The target is a flagellar operon protein of the TIGR03826 family, from Alicyclobacillus.

Target sequence: MPFANCRRCGRLFNRVGRDICPACVAEEERAFIKVRDHLRQHPNVTITELAEATGVDAGIILEMIRDGRLVVRGYPNMFYPCERCGQPVQQGRYCARCADELSQELRRASQTLSDRVRGTRGHGYFISGQGTGQGPNE

Starting nanobody, numbered sequentially along the chain: EVQLVESGGGLVQPGGSLRLSCAASDYTISTSTMGWYRQAPGKGREFVAAISRDGLTNYADSVKGRFTISRDNSKNTVYLQMNSLRAEDTAVYYCAALRVGRRFTEYWGQGTQVTVSS

This is the structural model for those sequences.
């Protein structure tokens, strides 16, 4: 049974999926309802304004958007920067262009790694940590 | 207090050029994605250009090839060079500092008016 410390509160719990304990999951659910309901009533708010109005940390709201739980397509001021190029996005971590470019980089890196393995019989250490940035072990 | 102050706006004829500046105080721009947005009367806020911490740039399709974003971290300033201006570029232009990390932070300037008219 995998026990872990809750990433949010530090409490030890029996982890079955999320890295947050059941009590913190329940708090997230209550926070989500507040955020969703406020956004529906005030569709022109920014992420920061929504955080202020609901008392929910802006980082938590952002993770709701990135995880696809809070869908903000159609809310004109609910955007944040692509982690690579800074273009505004309303879901995920990357805009479509950067996501495509990263996928192509991973394919090229995977082929390079396959060529090295065929030639030298290297082990997977490159995968486990030192393909820094755009390595195939992302 | 964090402040982003835009300058360089004004009235210009179609085909002309302007260079916008955004000077930051109490905020180090080198740790952020910096961006330019614009808002025309009766329209929502529109993305124009962004430059990442690593210097990657991105542009709205409507300005690509005509506008260039750059930054000078030593002057704590971001720029937007606007060439071949058109009437549709008329708007208030806003500088933004956005950071995504452990905390989401969002700062906006007051805006500077750009008017493209004969």
């Amino acid at each position: 049974m995998p026990f872990a410390n809750c990433r949010r509160c530090g409490r030890l719990f029996n982890r079955v999926g999320r890295d947050i304990c059941p009590a913190c999951v329940a708090e997230e659910e209550r926070a989500f309802i507040k955020v969703r309901d406020h956004l529906r009533q005030h569709p022109n708010v920014t992420i920061t304004e929504l955080a202020e109005a609901t008392g929910v940390d802006a980082g938590i709201i952002l993770e709701m958007i990135r995880d696809g739980r809070l869908v903000v397509r159609g809310y004109p001021n609910m955007f944040y920067p692509c982690e690579r190029c800074g273009q505004p996005v309303q879901q995920g971590r990357y805009c479509a262009r950067c996501a495509d470019e990263l996928s192509q980089e991973l394919r090229r890196a995977s082929q390079t790694l396959s060529d090295r393995v065929r030639g030298t019989r290297g082990h997977g250490y490159f995968i486990s940590g030192q393909g820094t940035g755009q390595g195939p072990n992302e | 207090e964090v402040q982003l102050v835009e300058s360089g706006g004004g009235l210009v004829q179609p085909g002309g050029s302007l260079r916008l500046s955004c000077a930051a105080s109490d905020y180090t721009i080198s740790t952020s994605t910096m961006g330019w947005y614009r808002q025309a009367p009766g329209k929502g806020r529109e993305f124009v250009a962004a430059i990442s911490r690593d210097g990657l740039t991105n542009y709205a399709d409507s300005v690509k090839g005509r506008f260039t974003i750059s930054r000078d971290n030593s002057k704590n300033t971001v720029y937007l060079q606007m060439n071949s201006l058109r009437a549709e570029d008329t708007a208030v232009y806003y500088c933004a500092a956005l950071r995504v990390g452990r905390r989401f932070t969002e700062y906006w300037g007051q805006g500077t008016q750009v008017t493209v008219s004969s």

The structures and binding effects described here, however plausible, are computed predictions rather than measurements.

Trial 1. Is the nanobody's N58->V variant predicted to retain less affinity for the target than the starting design?

Prediction: No, it holds more. In CDR2, N58 lies against the target's C85 and Q87 and hydrogen-bonds to Q87. Valine gives up the bond but touches the same residues, suggesting that a compact nonpolar group is worth more here. The variant becomes the baseline, the best design so far.

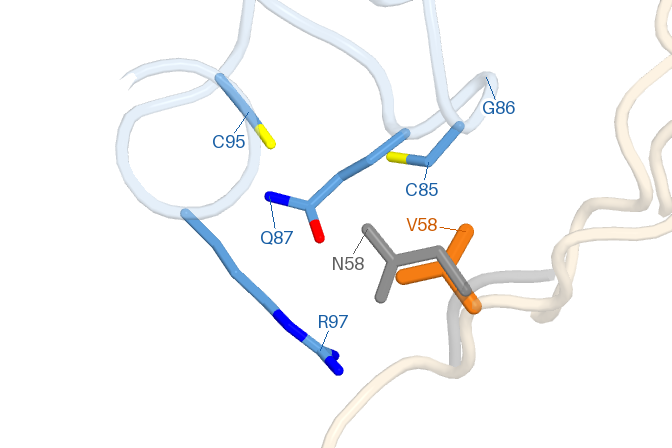
N58->V near the target's C85, Q87 and R97, with the old side chain gray, the new one orange and target residues blue. These views use one predicted model apiece and draw its polar contacts as dashes; a bond that most other predictions lack is treated as absent in the text.

Trial 2. Does the F104->Y variant retain, exceed or fall short of the baseline's predicted binding?

Prediction: It falls short. F104, in CDR3, sits in a hydrophobic patch formed by the target's Y80 and its helical residues I47, A58 and L62. With tyrosine, no reliable complex emerges. The added hydroxyl may lack room or a polar partner, and F104 stays.

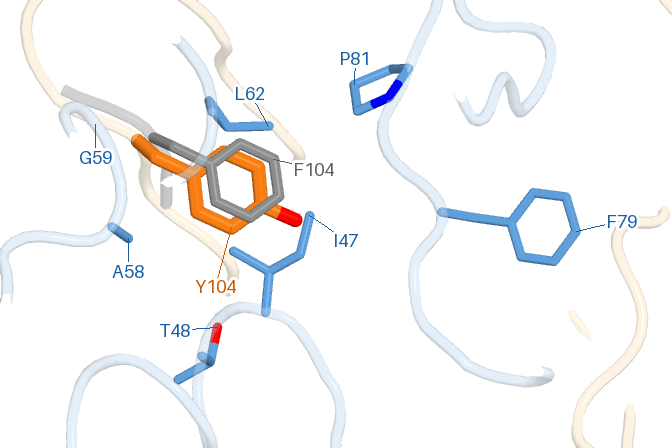
F104->Y among the target's I47, A58, L62 and F79.

Trial 3. Is E106->S predicted to be a gain-of-affinity substitution?

Prediction: No, it reduces affinity sharply. E106, in CDR3, rests against the target's T48 and hydrogen-bonds to it. The serine variant cannot be placed on the target with confidence. Serine can also form hydrogen bonds, but it is uncharged and probably too short to reach. The baseline keeps E106.

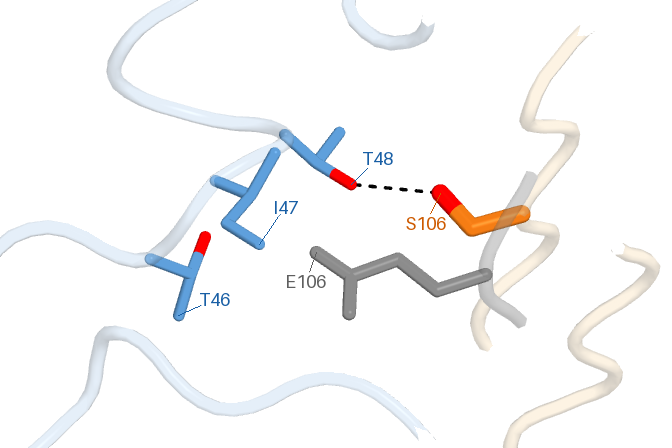
E106->S beside the target's T46, I47 and T48.

Trial 4. In short, what is the expected effect of S52->R on binding?

Prediction: It is expected to diminish binding greatly. The small S52 of CDR2 touches C85 in a target loop, whereas arginine leaves the binding arrangement uncertain. A long side chain may not fit so close to the loop, and its charge could also be unwelcome near the target's R84. The substitution is dropped.

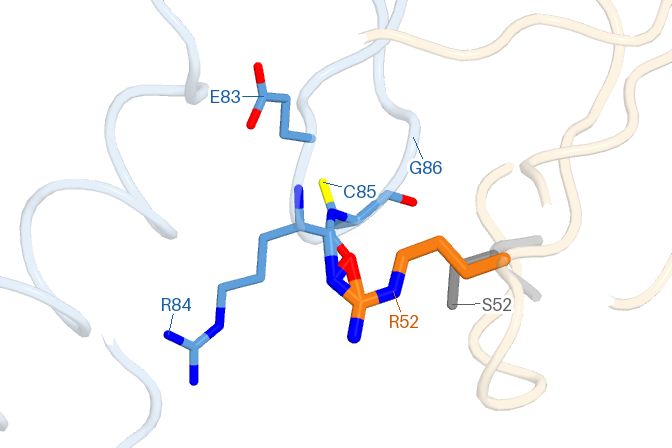
S52->R next to the target's E83, R84, C85 and G86.

Trial 5. Does E106->L reduce predicted binding to the target?

Prediction: Yes, by a wide margin. Leucine offers more bulk than serine but cannot reproduce glutamate's hydrogen bond to the target's T48, and no dependable structure results. Together, the two variants suggest that this spot needs both reach and a hydrogen-bond acceptor. E106 remains.

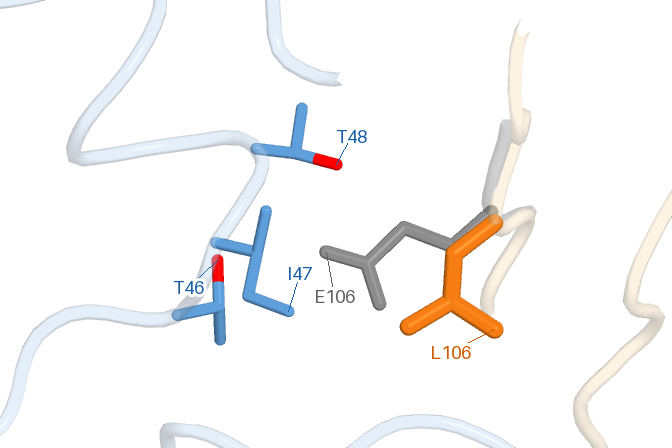
E106->L, laid onto the baseline's pose, near the target's T46, I47 and T48.

Trial 6. Is the V100->T variant expected to have less affinity than the baseline?

Prediction: No, it has more. V100, in CDR3, contacts the target's L62 and P81. Threonine has nearly the same branched shape and keeps those contacts, while also touching the target's Y80 and hydrogen-bonding to its R66. A hydroxyl seems to suit this border between nonpolar and charged surface. V100->T joins N58->V in the baseline.

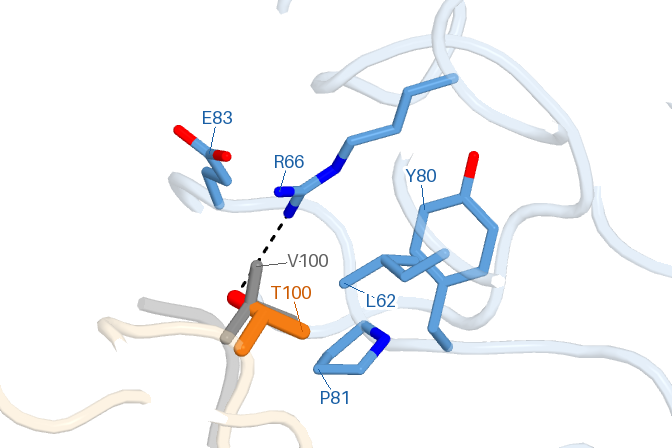
V100->T with the target's L62, R66, Y80 and P81.

Trial 7. Determine whether the F104->I variant matches, exceeds or falls short of the baseline's modelled binding.

Prediction: It falls far short. Phenylalanine spans the target's I47, A58, L62 and Y80, but the isoleucine variant finds no convincing position. Hydrophobicity alone appears insufficient, perhaps because a shorter, branched side chain cannot fill the space that a flat ring does. F104 is kept.

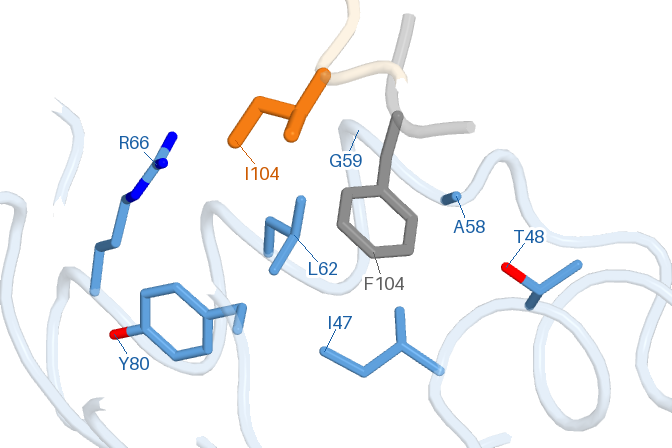
F104->I facing the target's I47, A58, L62 and Y80.

Trial 8. Is S52->K expected to bring a gain in affinity?

Prediction: No, it brings a large loss. Serine's contact with the target's C85 gives way to a complex too uncertain to interpret. Lysine, like arginine, is long and positive, so these trials cannot separate crowding from charge as the cause. The baseline is unchanged.

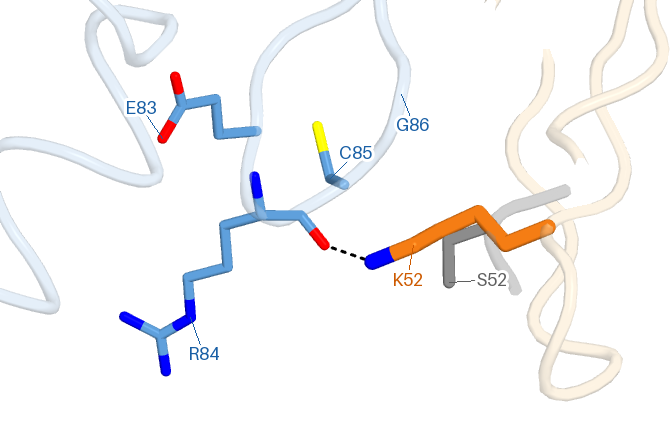
S52->K alongside the target's E83, R84, C85 and G86.

Trial 9. Briefly, how is T100->G expected to affect binding?

Prediction: It should weaken it. Glycine removes the side chain that meets the target's L62, Y80 and P81 and bonds to its R66, and the variant has no trustworthy placement. Since both valine and threonine are accommodated, a small branched side chain probably supplies useful packing and may steady CDR3. T100 stays.

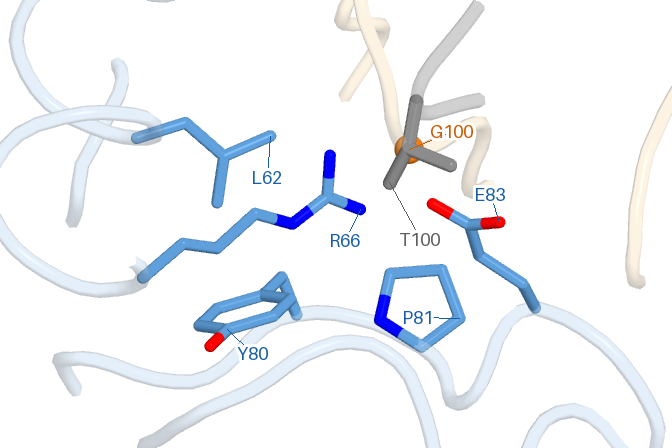
T100->G near the target's L62, R66, Y80 and P81.

Trial 10. Does F104->Y reduce predicted binding now that the baseline carries T100?

Prediction: Yes, and this time severely. F104 still contacts the target's I47, A58, L62 and Y80, and tyrosine again yields no reliable complex. The nearby threonine evidently does not make the extra hydroxyl acceptable, though the contacts do not explain why the loss is larger. Phenylalanine is retained.

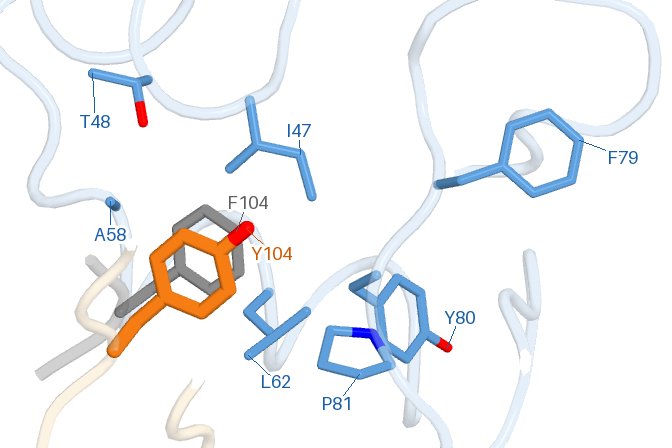
F104->Y among the target's I47, A58, L62 and Y80.

Trial 11. Does the V58->W variant retain less modelled affinity than the baseline?

Prediction: Yes, far less. Valine fits against the target's C85 and Q87, while the tryptophan variant cannot be docked with confidence. Asparagine and valine are both compact, so the likely problem is the size of the indole ring. V58 carries forward.

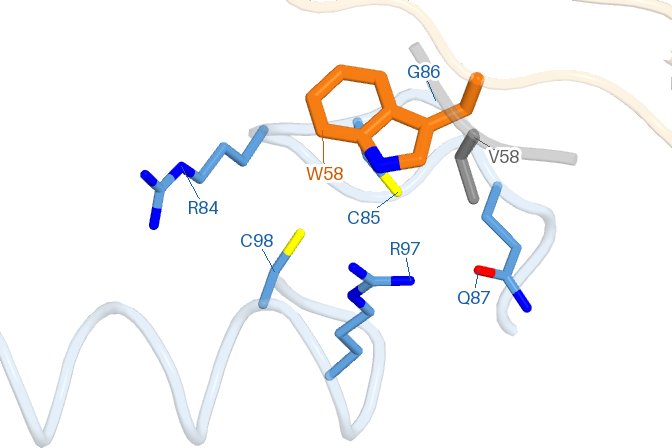
V58->W beside the target's C85, G86, Q87 and R97.

Trial 12. Does the F104->W variant equal, surpass or trail the baseline in predicted binding?

Prediction: It trails far behind. Tryptophan preserves aromatic character, yet no credible arrangement replaces phenylalanine's fit against the target's I47, A58, L62 and Y80. With tyrosine and isoleucine also disfavored, the patch seems to select for a particular size and shape. The baseline keeps F104.

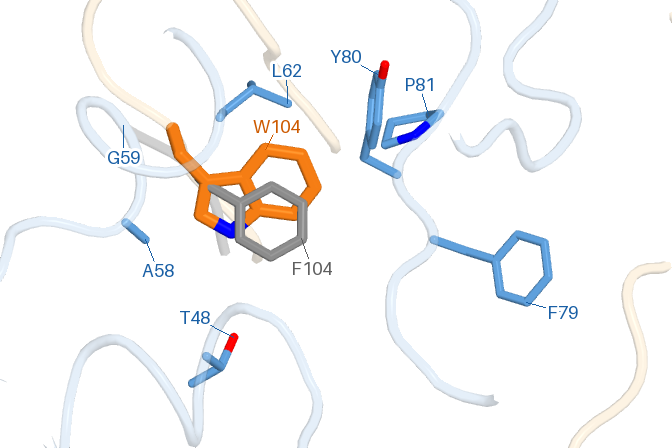
F104->W with the target's A58, L62, F79 and Y80.

Trial 13. Is T33->R a gain-of-affinity substitution in the modelled complex?

Prediction: No, it lowers affinity. T33, in CDR1, touches the target's P81 and G86. Arginine keeps only the P81 contact, the nanobody shifts, and its T100 loses the hydrogen bond to the target's R66. Accommodating the longer side chain appears to disturb the fit elsewhere, and T33 remains.

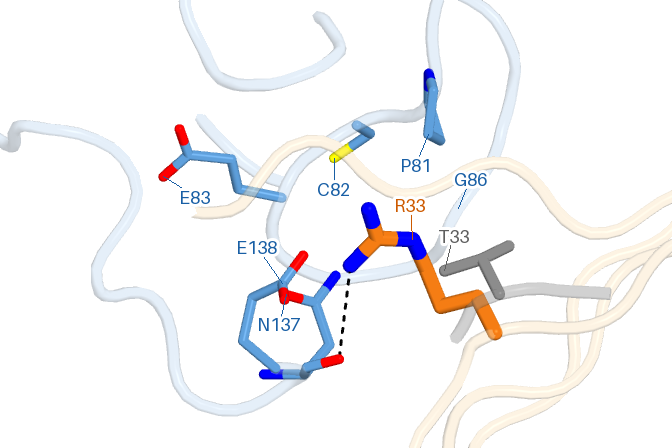
T33->R near the target's P81, E83 and G86.

Trial 14. What effect is L98->F expected to have on binding?

Prediction: It is expected to enhance binding greatly. L98, in CDR3, rests on the target's P81, and phenylalanine has the same partner, so the contacts alone do not explain the size of the gain. Aromatic rings often stack well against proline, and a better fit of that kind is a plausible reason. L98->F enters the baseline alongside N58->V and V100->T.

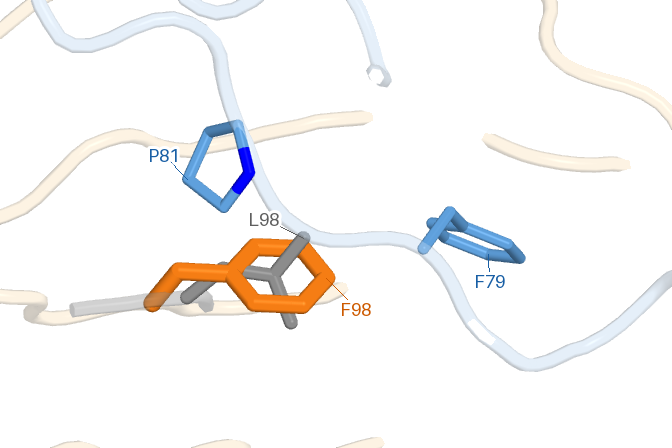
L98->F next to the target's F79 and P81.

Trial 15. Is F104->K predicted to reduce binding to the target?

Prediction: Yes, it reduces it heavily. Lysine replaces the ring that contacts the target's I47, A58, L62 and Y80 with a flexible, charged chain, and the complex becomes uncertain. Losing the ring's shape and bringing a charge into nonpolar surroundings probably both cost binding. F104 stays.

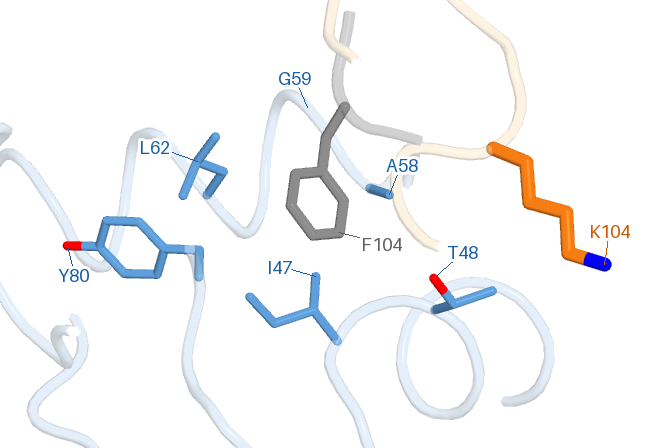
F104->K, laid onto the baseline's pose, among the target's I47, A58, L62 and Y80.

Trial 16. Is the S52->Y variant predicted to hold less affinity than the baseline?

Prediction: Yes, much less. Serine sits against the target's C85, and tyrosine in its place gives no dependable structure. Tyrosine is neutral, so positive charge cannot account for every loss at this position. Bulk, which it shares with arginine and lysine, is the simpler explanation. S52 is retained.

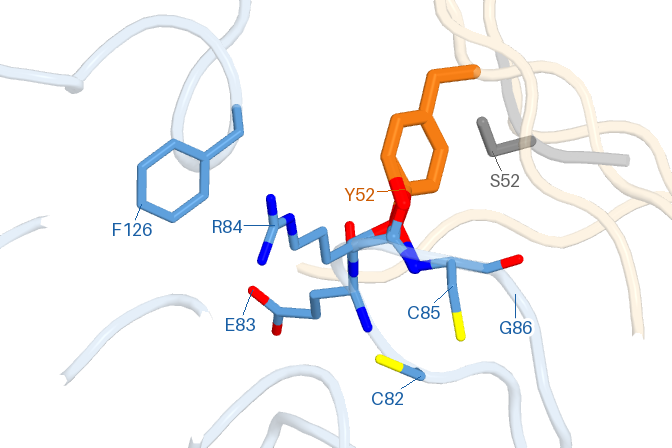
S52->Y beside the target's E83, R84, C85 and G86.

Trial 17. Determine whether the A50->P variant retains, exceeds or falls short of the baseline's predicted binding.

Prediction: It roughly retains it. A50, in CDR2, touches the target's G86, as does proline. Elsewhere, the nanobody's L56 gains contact with the target's C85 and its F98 with the target's F79, while its T33 loses contact with the target's G86. These changes may offset one another. With no clear advantage, the baseline keeps A50.

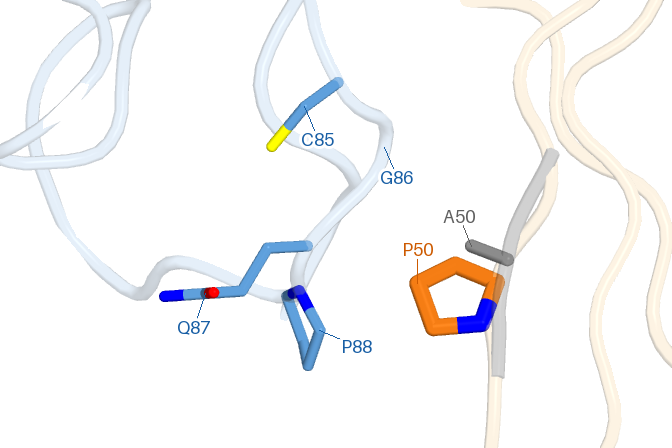
A50->P near the target's C85, G86, Q87 and P88.

The best design overall carries N58->V, V100->T and L98->F. It is predicted to bind far better than the starting nanobody, with moderate confidence in the modelled interface.

Final sequence: EVQLVESGGGLVQPGGSLRLSCAASDYTISTSTMGWYRQAPGKGREFVAAISRDGLTVYADSVKGRFTISRDNSKNTVYLQMNSLRAEDTAVYYCAAFRTGRRFTEYWGQGTQVTVSS

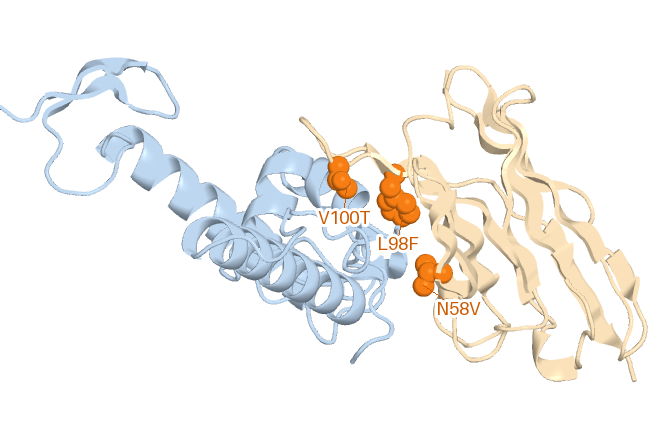
The whole final complex, with the target pale blue, the nanobody pale orange and the side chains that differ from the start as orange spheres.

For this target, the predictions favor a closely fitted CDR3. They call for phenylalanine at binder position 104, against the target's I47, A58, L62 and Y80, and another at 98, against the target's P81. Binder position 106 does best with glutamate, which in the final model hydrogen-bonds to both the side chain and the backbone of the target's T48. Binder position 100 suits a small branched residue against the target's L62 and P81, preferably threonine. Its hydrogen bond to the target's R66 is absent from the final model, so that bond should not be counted on.

Along the target's C85, G86 and Q87, the predictions favor compact binder side chains: threonine at 33, alanine or proline at 50, serine at 52 and valine at 58. The nanobody framework adds Y37 and W108 against the target's F79, and F47 against its Q87 and P88, while CDR2's L56 meets the target's R84. None of these supporting residues is varied here, nor is the nanobody's K64, which lies near the like-charged R97 of the target.

On the binder, the predictions argue against bulky residues at 33, 52 and 58, glycine at 100, serine or leucine at 106, and replacing F104, even with another aromatic residue.